The site on this target, a YkgJ family cysteine cluster protein from Aminobacteriaceae, poses a mixed chemical problem. Tryptophans and other hydrophobic side chains lie among glycine-containing loops and charges of both signs, so a binder has to cover nonpolar surface without stranding polar groups.

The target sequence, possibly one domain of the protein, is: MTPAHEALPWWSEGLRFGCFGCGRCCRWGPGAVFFSEEEGRAVVEFLGIDPSDFKRRFVTMRWGSPSFAERSNGHCVFYDAGSARCLIYAVRPEQCRSFPFWPELLQSRAAWDAEARRCPGMNEGPLRSAAEIEEWTRSARNWLAAREGGR

The starting 66-residue minibinder is: MEPLYRVVVENEKGVHGADVDEDGEVILVPISAAPVMSRRRALTMALYIRERPAYARLDVRLEEVR

Predicted starting complex, target first:
Amino acid sequence: MTPAHEALPWWSEGLRFGCFGCGRCCRWGPGAVFFSEEEGRAVVEFLGIDPSDFKRRFVTMRWGSPSFAERSNGHCVFYDAGSARCLIYAVRPEQCRSFPFWPELLQSRAAWDAEARRCPGMNEGPLRSAAEIEEWTRSARNWLAAREGGR
Amino acid sequence: MEPLYRVVVENEKGVHGADVDEDGEVILVPISAAPVMSRRRALTMALYIRERPAYARLDVRLEEVR
Repeated sequence: MTPAHEALPWWSEGLRFGCFGCGRCCRWGPGAVFFSEEEGRAVVEFLGIDPSDFKRRFVTMRWGSPSFAERSNGHCVFYDAGSARCLIYAVRPEQCRSFPFWPELLQSRAAWDAEARRCPGMNEGPLRSAAEIEEWTRSARNWLAAREGGR
Repeated sequence: MEPLYRVVVENEKGVHGADVDEDGEVILVPISAAPVMSRRRALTMALYIRERPAYARLDVRLEEVR
């Protein structure tokens, strides 16, 4: 089912993106990072920690759902200032993995460009096809749908 | 310091501020009463709101607070 002949998104020829691993999205302003039960287990396994320690030290509730905690300075709890990178990059949740291909950033070139001023990997690196971008947009919706949420 | 943002929703009745309560329910408020937050949290809230069926086709965007 394709509406291809009626309207193409402004990014129909693709967008460049390659993550630099710089940690800027982890340290510039507090956020909410939601994760599924499966994603939480992956983090616990990756870090080699007790699940109860994970919940006590690294998790808070936001909007009725488990979210990674934030330090008092607004950094994600998994951002390491010493290395300037995410400690759990290899197992980061879909919310982080699908960034920057979120619907809000793709709704206009202006929205994309505004975020590109903060994320050095945007407009850099490999060309991501429109089909790939659509898959990541679905992935962004999937992490919301897959949340175990406090409901 | 980093700029702060609020989430804004536009529907048939105009432009409103948006909030999400502790139970995950979306609440429309006057823009001046909308919570002010970091850009990343505002982006995440906007994404959350768009996932709600009632908001899926509405204009949901960030507004920088001066």

All structures and effects here are computational, with a predicted interface rather than an assay deciding each outcome. The starting binder makes most of its contacts through its helix, with further contacts from strands and loops. Mutations always refer to the binder, and each design is built on the best one so far, called the current lead.

For design 1, the prediction is that T44S+L47F+V60I leaves binding about unchanged. In the helix, S44 keeps threonine's contacts with target A32 and W63 and adds a hydrogen bond to the A32 backbone. F47 stays against target W102 and P103 and reaches A140, but gives up E104, W143 and L144. On a strand, I60 loses the backbone hydrogen bond to target Q107. Gains and losses may cancel, and the starting design remains the lead.

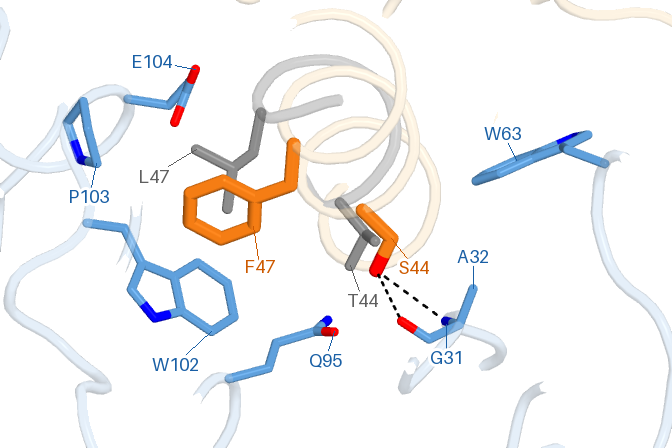
L47F and T44S near target A32, W63, W102 and P103, with old side chains gray, new ones orange and target residues blue. The close-ups each come from a single predicted structure, whose polar contacts are dashed; only those that persist from model to model count as bonds in the text.

In design 2, D21F+D23Y+R41P+V60L pushes predicted binding downward. The model cannot place this variant reliably, so any explanation rests on the old contacts. R41 forms a salt bridge with target E70, and proline both removes that charge and tends to disrupt a helix. The backbone hydrogen bonds from binder D23 to target R151 and binder V60 to target Q107 could also suffer.

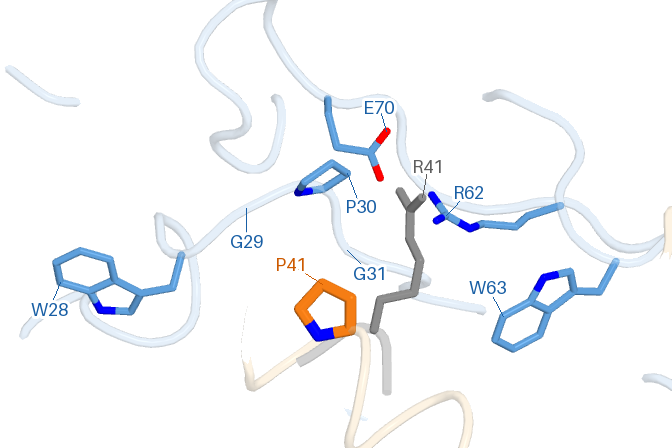
R41P near target G31, R62 and E70.

In design 3, R39L+R40L+L43Y lowers predicted binding sharply and leaves the pose uncertain. In the lead, R39 pairs with target E115, R40 lies along target C25, P30 and F99, and L43 rests against target W102 and L105. Removing both arginines sacrifices charge and reach, while tyrosine may be too bulky for the leucine's place.

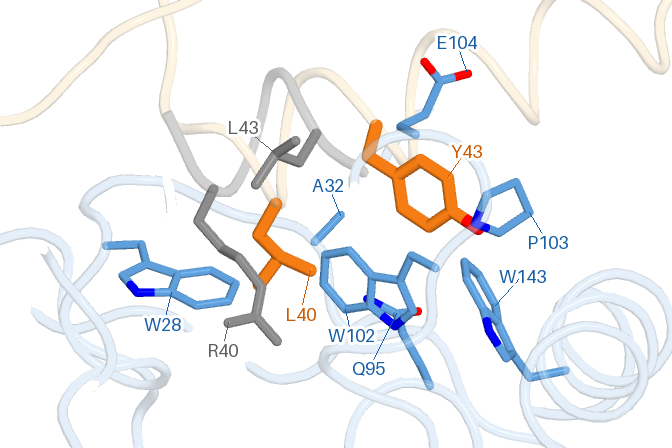
R40L and L43Y near target W28, A32 and W102.

Benchmarked against the current lead, design 4, V20A+E25N+M45W+E51D, ranks lower for predicted binding. No dependable pose emerges. Binder V20 and M45 both contact target W63, and shrinking one while enlarging the other may spoil that fit. E25N removes the charge that pairs with target R151, and E51D shortens a side chain lying against target R141 and L144.

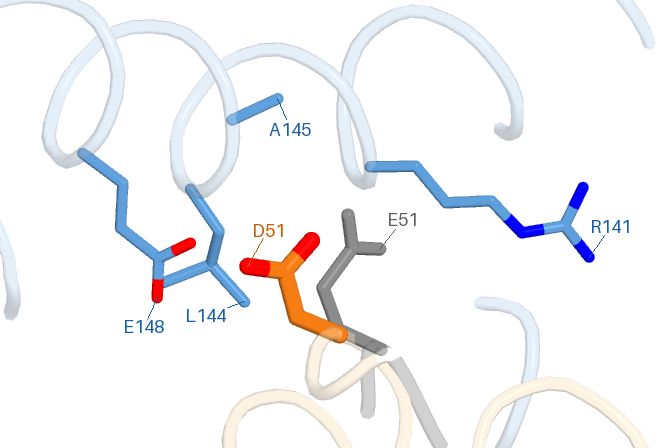
E51D near target R141 and L144.

In design 5, D21A+A46P+L47V+D59Y yields a binder expected to grip the target less firmly than the lead, with no trustworthy placement. D21 and D59 are peripheral, which directs suspicion to the helix. Proline could distort it where A46 meets target E104, and valine has less reach than L47, which spans target W102, P103, E104, W143 and L144.

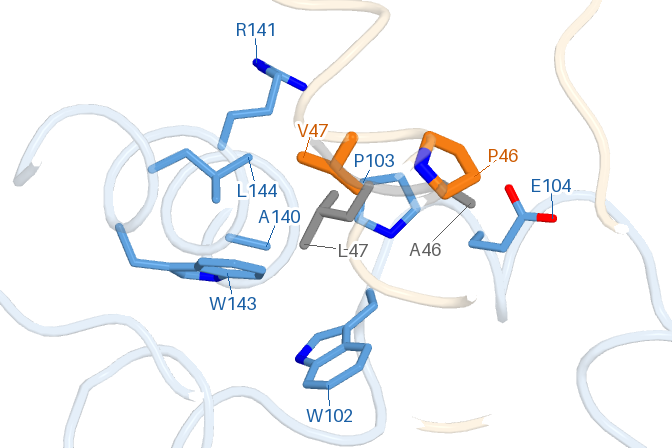
L47V and A46P near target W102, E104, W143 and L144.

For design 6, the model suggests that L43N+T44V+L47F+R61T weakens binding. Its position on the target is unresolved. Asparagine brings a polar amide to the hydrophobic contact with target W102 and L105, and valine removes the hydroxyl beside target A32. L47F also appears in the neutral design 1, so these other helix changes are likelier causes, although none is isolated.

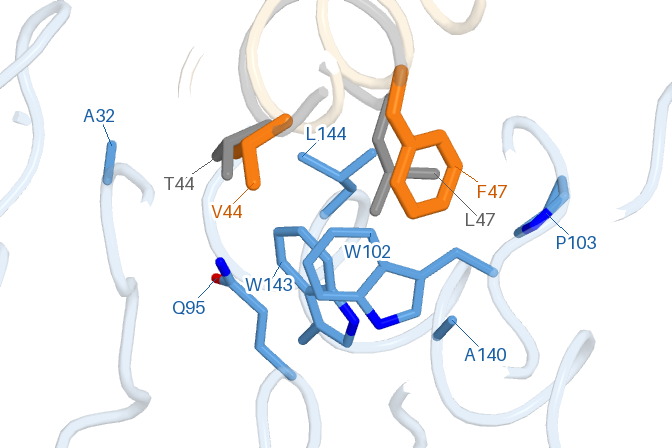
L47F and T44V near target A32, W102 and W143.

In design 7, D21V+E25T+L43K+A46K drives predicted binding steeply downward. Lysine at 46 might in principle pair with target E104, but there is no reliable pose to show it. Lysine at 43 would bring a charge against target W102 and L105, a plausible penalty, and E25T forfeits the salt bridge to target R151.

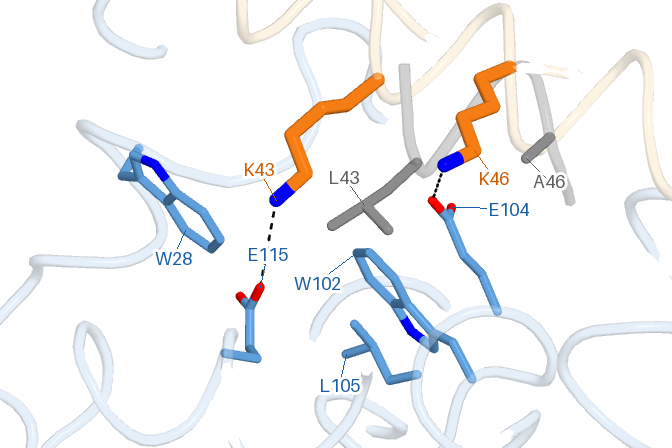
L43K and A46K near target W102, E104 and L105.

In design 8, R40E+L43E+M45D lowers computed binding severely, and the complex is poorly defined. All three mutations put carboxylates where the lead contacts largely nonpolar target groups: C25, P30 and F99 for position 40, W102 and L105 for 43, and W63 for 45. Burying those charges would be costly, and target E115 could add repulsion.

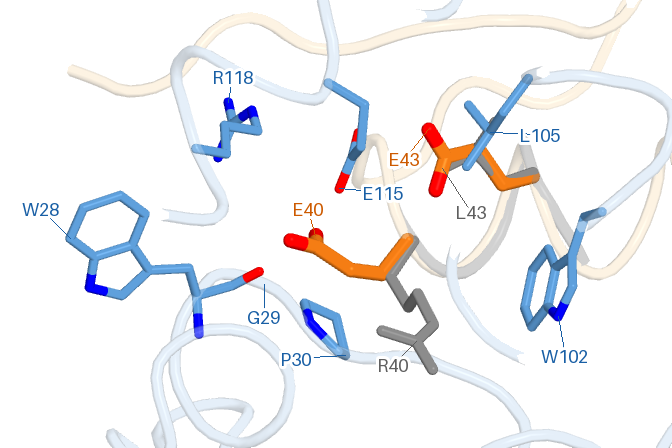
R40E and L43E, laid onto the earlier design's pose, near target P30, W102, L105 and E115.

Set against the current lead, design 9, D21N+E22M+R40M+L47I, ranks lower for modelled binding. N21 still only grazes target W63, and M22 preserves the main-chain hydrogen bond to target G64, which needs no particular side chain. The contact changes lie in the helix. M40 exchanges target P30 for W102 and loses its positive charge, while I47 loses target P103, W143 and the backbone hydrogen bond to E104. Either change could account for the decline.

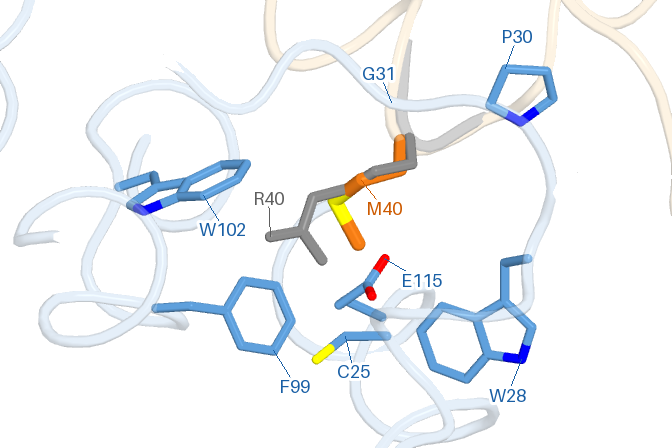
R40M near target C25, P30, F99 and W102.

In design 10, D21N+R61S gives a binder predicted to hold the target about as firmly as the lead. Both strand positions are marginal: N21 brushes target W63 as aspartate does, and S61 drops a faint contact with target Q107. This makes D21N an unlikely cause of the decline in design 9. The lead is unchanged.

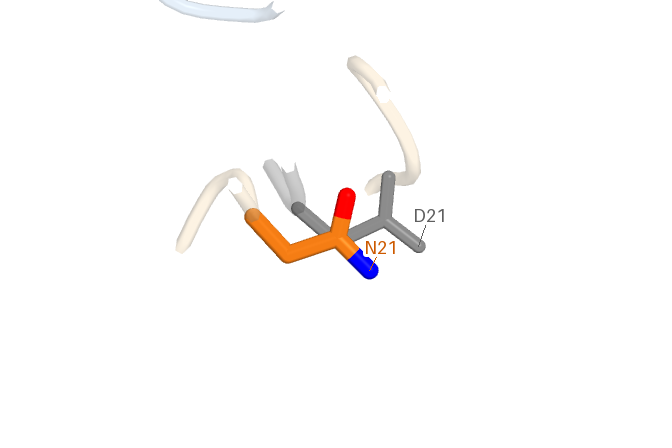
D21N, with no target residue close enough to be drawn.

For design 11, the expectation is that R39N+M45W+A46T+Y48W weakens binding. The model finds no convincing arrangement. Asparagine cannot replace the salt bridge from binder R39 to target E115, and tryptophans at 45 and 48 may crowd target W63, which both original residues already touch. Threonine also adds a branched side chain beside target E104.

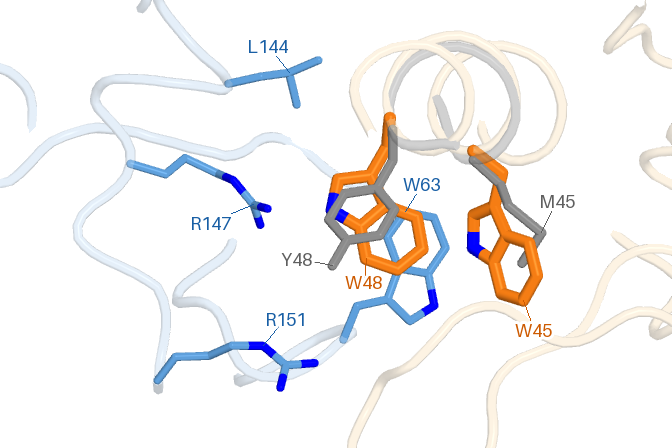
Y48W and M45W, laid onto the earlier design's pose, near target W63 and R147.

In design 12, V20I+T44Y moves predicted binding downward, again without a secure pose. V20I adds just one carbon beside target W63, whereas T44Y puts a large ring where threonine fits against target A32 and W63. Crowding at 44 is the more natural inference, consistent with serine being tolerated there in design 1.

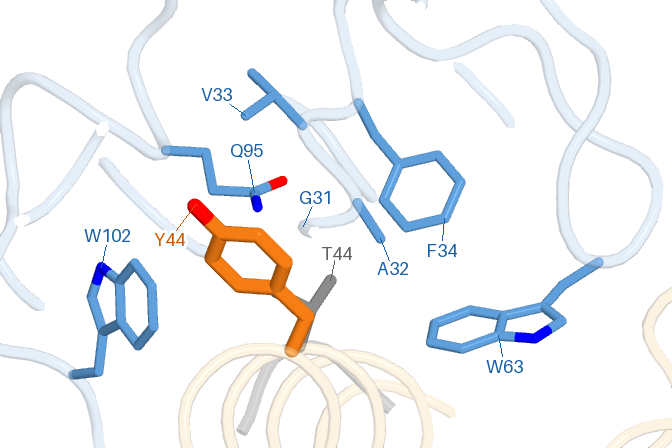
T44Y near target A32, F34 and W63.

In design 13, R41M+T44S+Y48F raises predicted binding. M41 gives up the salt bridge to target E70, but it also removes a like charge beside target R62 and lies against G31, R62 and W63. S44 again hydrogen bonds to the target A32 backbone. F48, lacking tyrosine's hydroxyl, keeps target W63 and exchanges R147 for the aromatic F34.

Elsewhere, binder G24 gains a main-chain hydrogen bond with target W63, binder R39 bonds to the target A111 backbone, and binder L47 trades target P103 and L144 for Q95. A closer fit around target W63 may explain the gain, though no single mutation can be credited. All three are carried forward in the new lead.

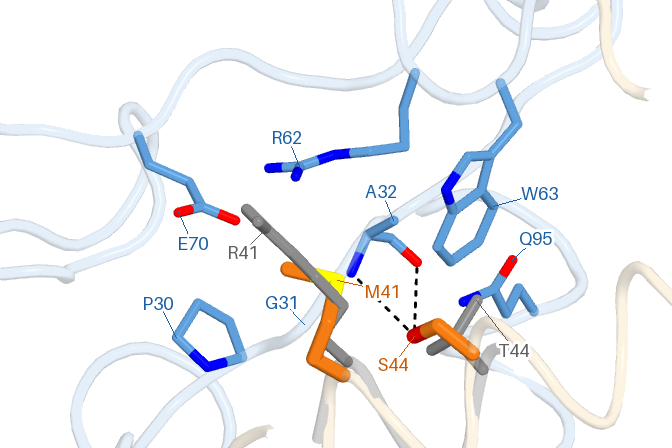
R41M and T44S near target G31, A32, R62 and W63.

Compared with this lead, design 14, L43M+E51V+D59L, ranks about equally for predicted binding. M43 keeps target W102 and L105, suggesting that a flexible hydrophobic residue can stand in for leucine. V51 retains target L144 and adds R141, while L59 makes no persistent contact, and the bond from binder R39 to target A111 disappears. These mutations are not retained.

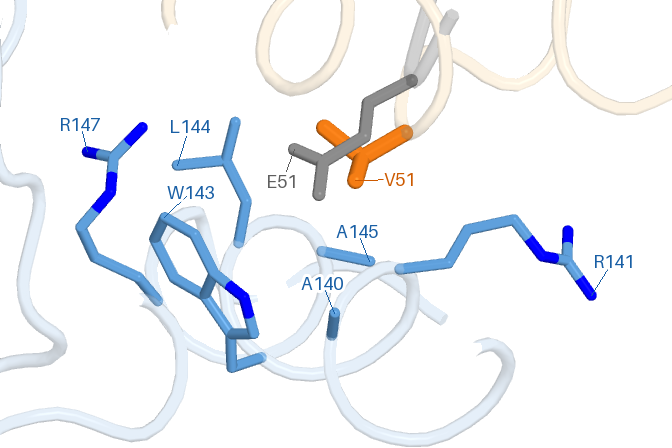
E51V near target R141 and L144.

In design 15, E51N+V60I yields a binder expected to grip the target more firmly than the lead. N51 contacts target R141 and L144, as valine does in design 14, but also hydrogen bonds to the backbone of target A145. A neutral amide may suit this mix of hydrocarbon and accessible backbone. I60 restores the backbone hydrogen bond to target Q107, although the same mutation loses it in design 1, so that effect seems to depend on context. Binder R40 gains target W28, and binder R39 loses its bond to target A111. Both mutations enter the lead.

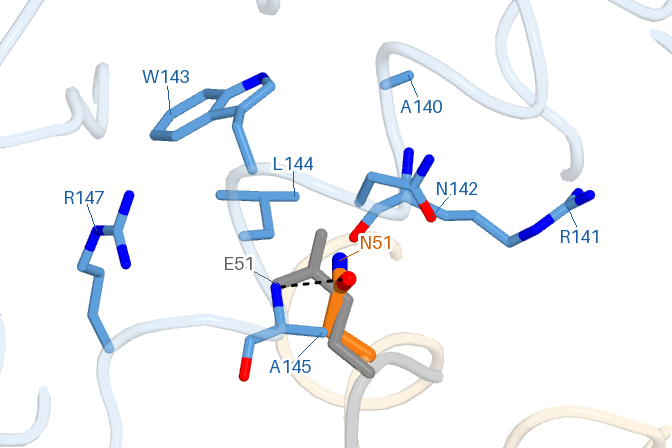
E51N near target R141, L144 and A145.

For design 16, the prediction is that V20W+R39Q+I60V+R61K weakens binding greatly. Q39 loses the salt bridge to target E115 and only skims that helix. W20 still contacts target W63, but the main-chain hydrogen bonds from binder E22 and G24 to target G64 and W63 vanish, perhaps because the larger ring pries the chains apart. V60 loses the bond to target Q107, which K61 touches as lightly as arginine does. The losses are spread across the interface, and the lead stands.

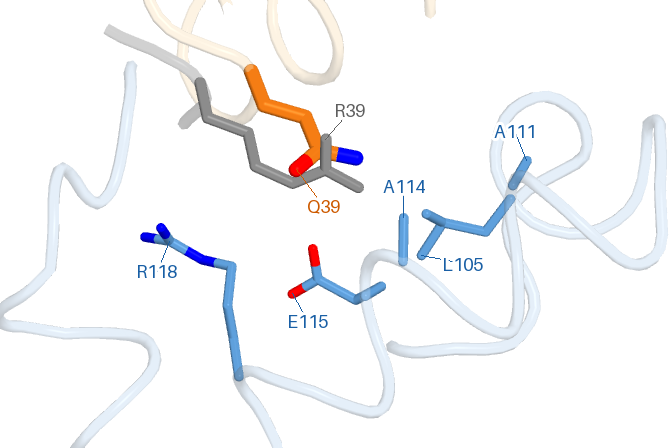
R39Q near target A114, E115 and R118.

In design 17, M1P+D23K+S38D+L47F pushes predicted binding upward. F47 keeps target Q95 and exchanges W102 for F34 and W143, gaining aromatic partners for its ring. Because L47F also occurs in neutral and weaker designs, any benefit may depend on the surrounding mutations. In the loops, P1 makes no lasting contact, K23 remains marginal near target W63 and G64, and D38 rests against target P30 without serine's hydrogen bond. Binder R61 settles against target Q107. All four mutations are kept.

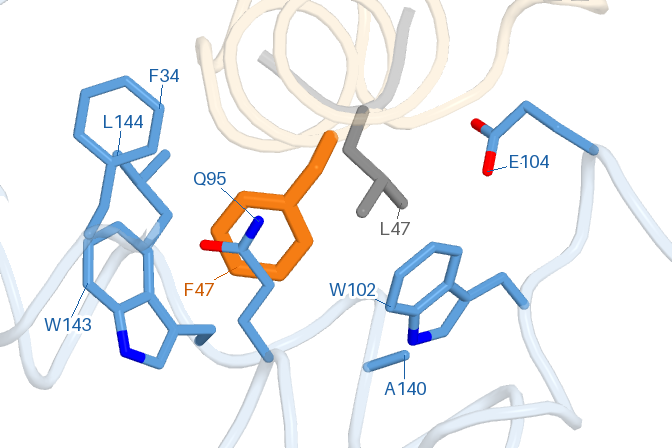
L47F near target F34, Q95, W102 and W143.

Design 17 is the best overall, with a confidently modelled interface and far better predicted binding than the start. It carries M1P+D23K+S38D+R41M+T44S+L47F+Y48F+E51N+V60I.

The final sequence is: PEPLYRVVVENEKGVHGADVDEKGEVILVPISAAPVMDRRMALSMAFFIRNRPAYARLDIRLEEVR

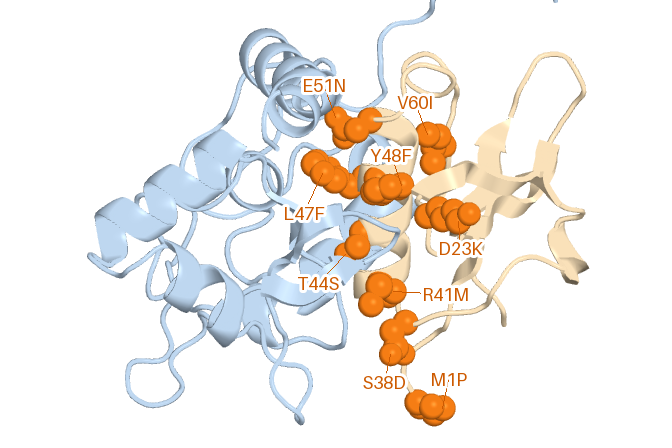
The final complex, with the target pale blue, the binder pale orange and side chains that differ from the start shown as orange spheres.

The predictions favor a binder whose helix carries the interface, with the caveat that every mutation is tested in combination. Arginines at 39 and 40 both pair with target E115 in the final model, and every design replacing either fares worse. Position 43 suits leucine or methionine against target W102 and L105, while position 44 suits a small hydroxyl residue beside the target A32 backbone. Methionines at 41 and 45 cover target W63, and phenylalanines at 47 and 48 meet target F34, reaching W143 and W63 respectively. Alanine at 46 and arginine at 50 face target E104. Asparagine at 51 offers a hydrogen bond to the target backbone, at W143 in the final model. Outside the helix, valine at 20 accompanies main-chain pairing of binder 22 and 24 with target G64 and W63.

The predictions disfavor prolines within the helix, charged or polar replacements at 43, acidic residues at 40 and 45, and large aromatic side chains at 20, 44 and 45 around target W63.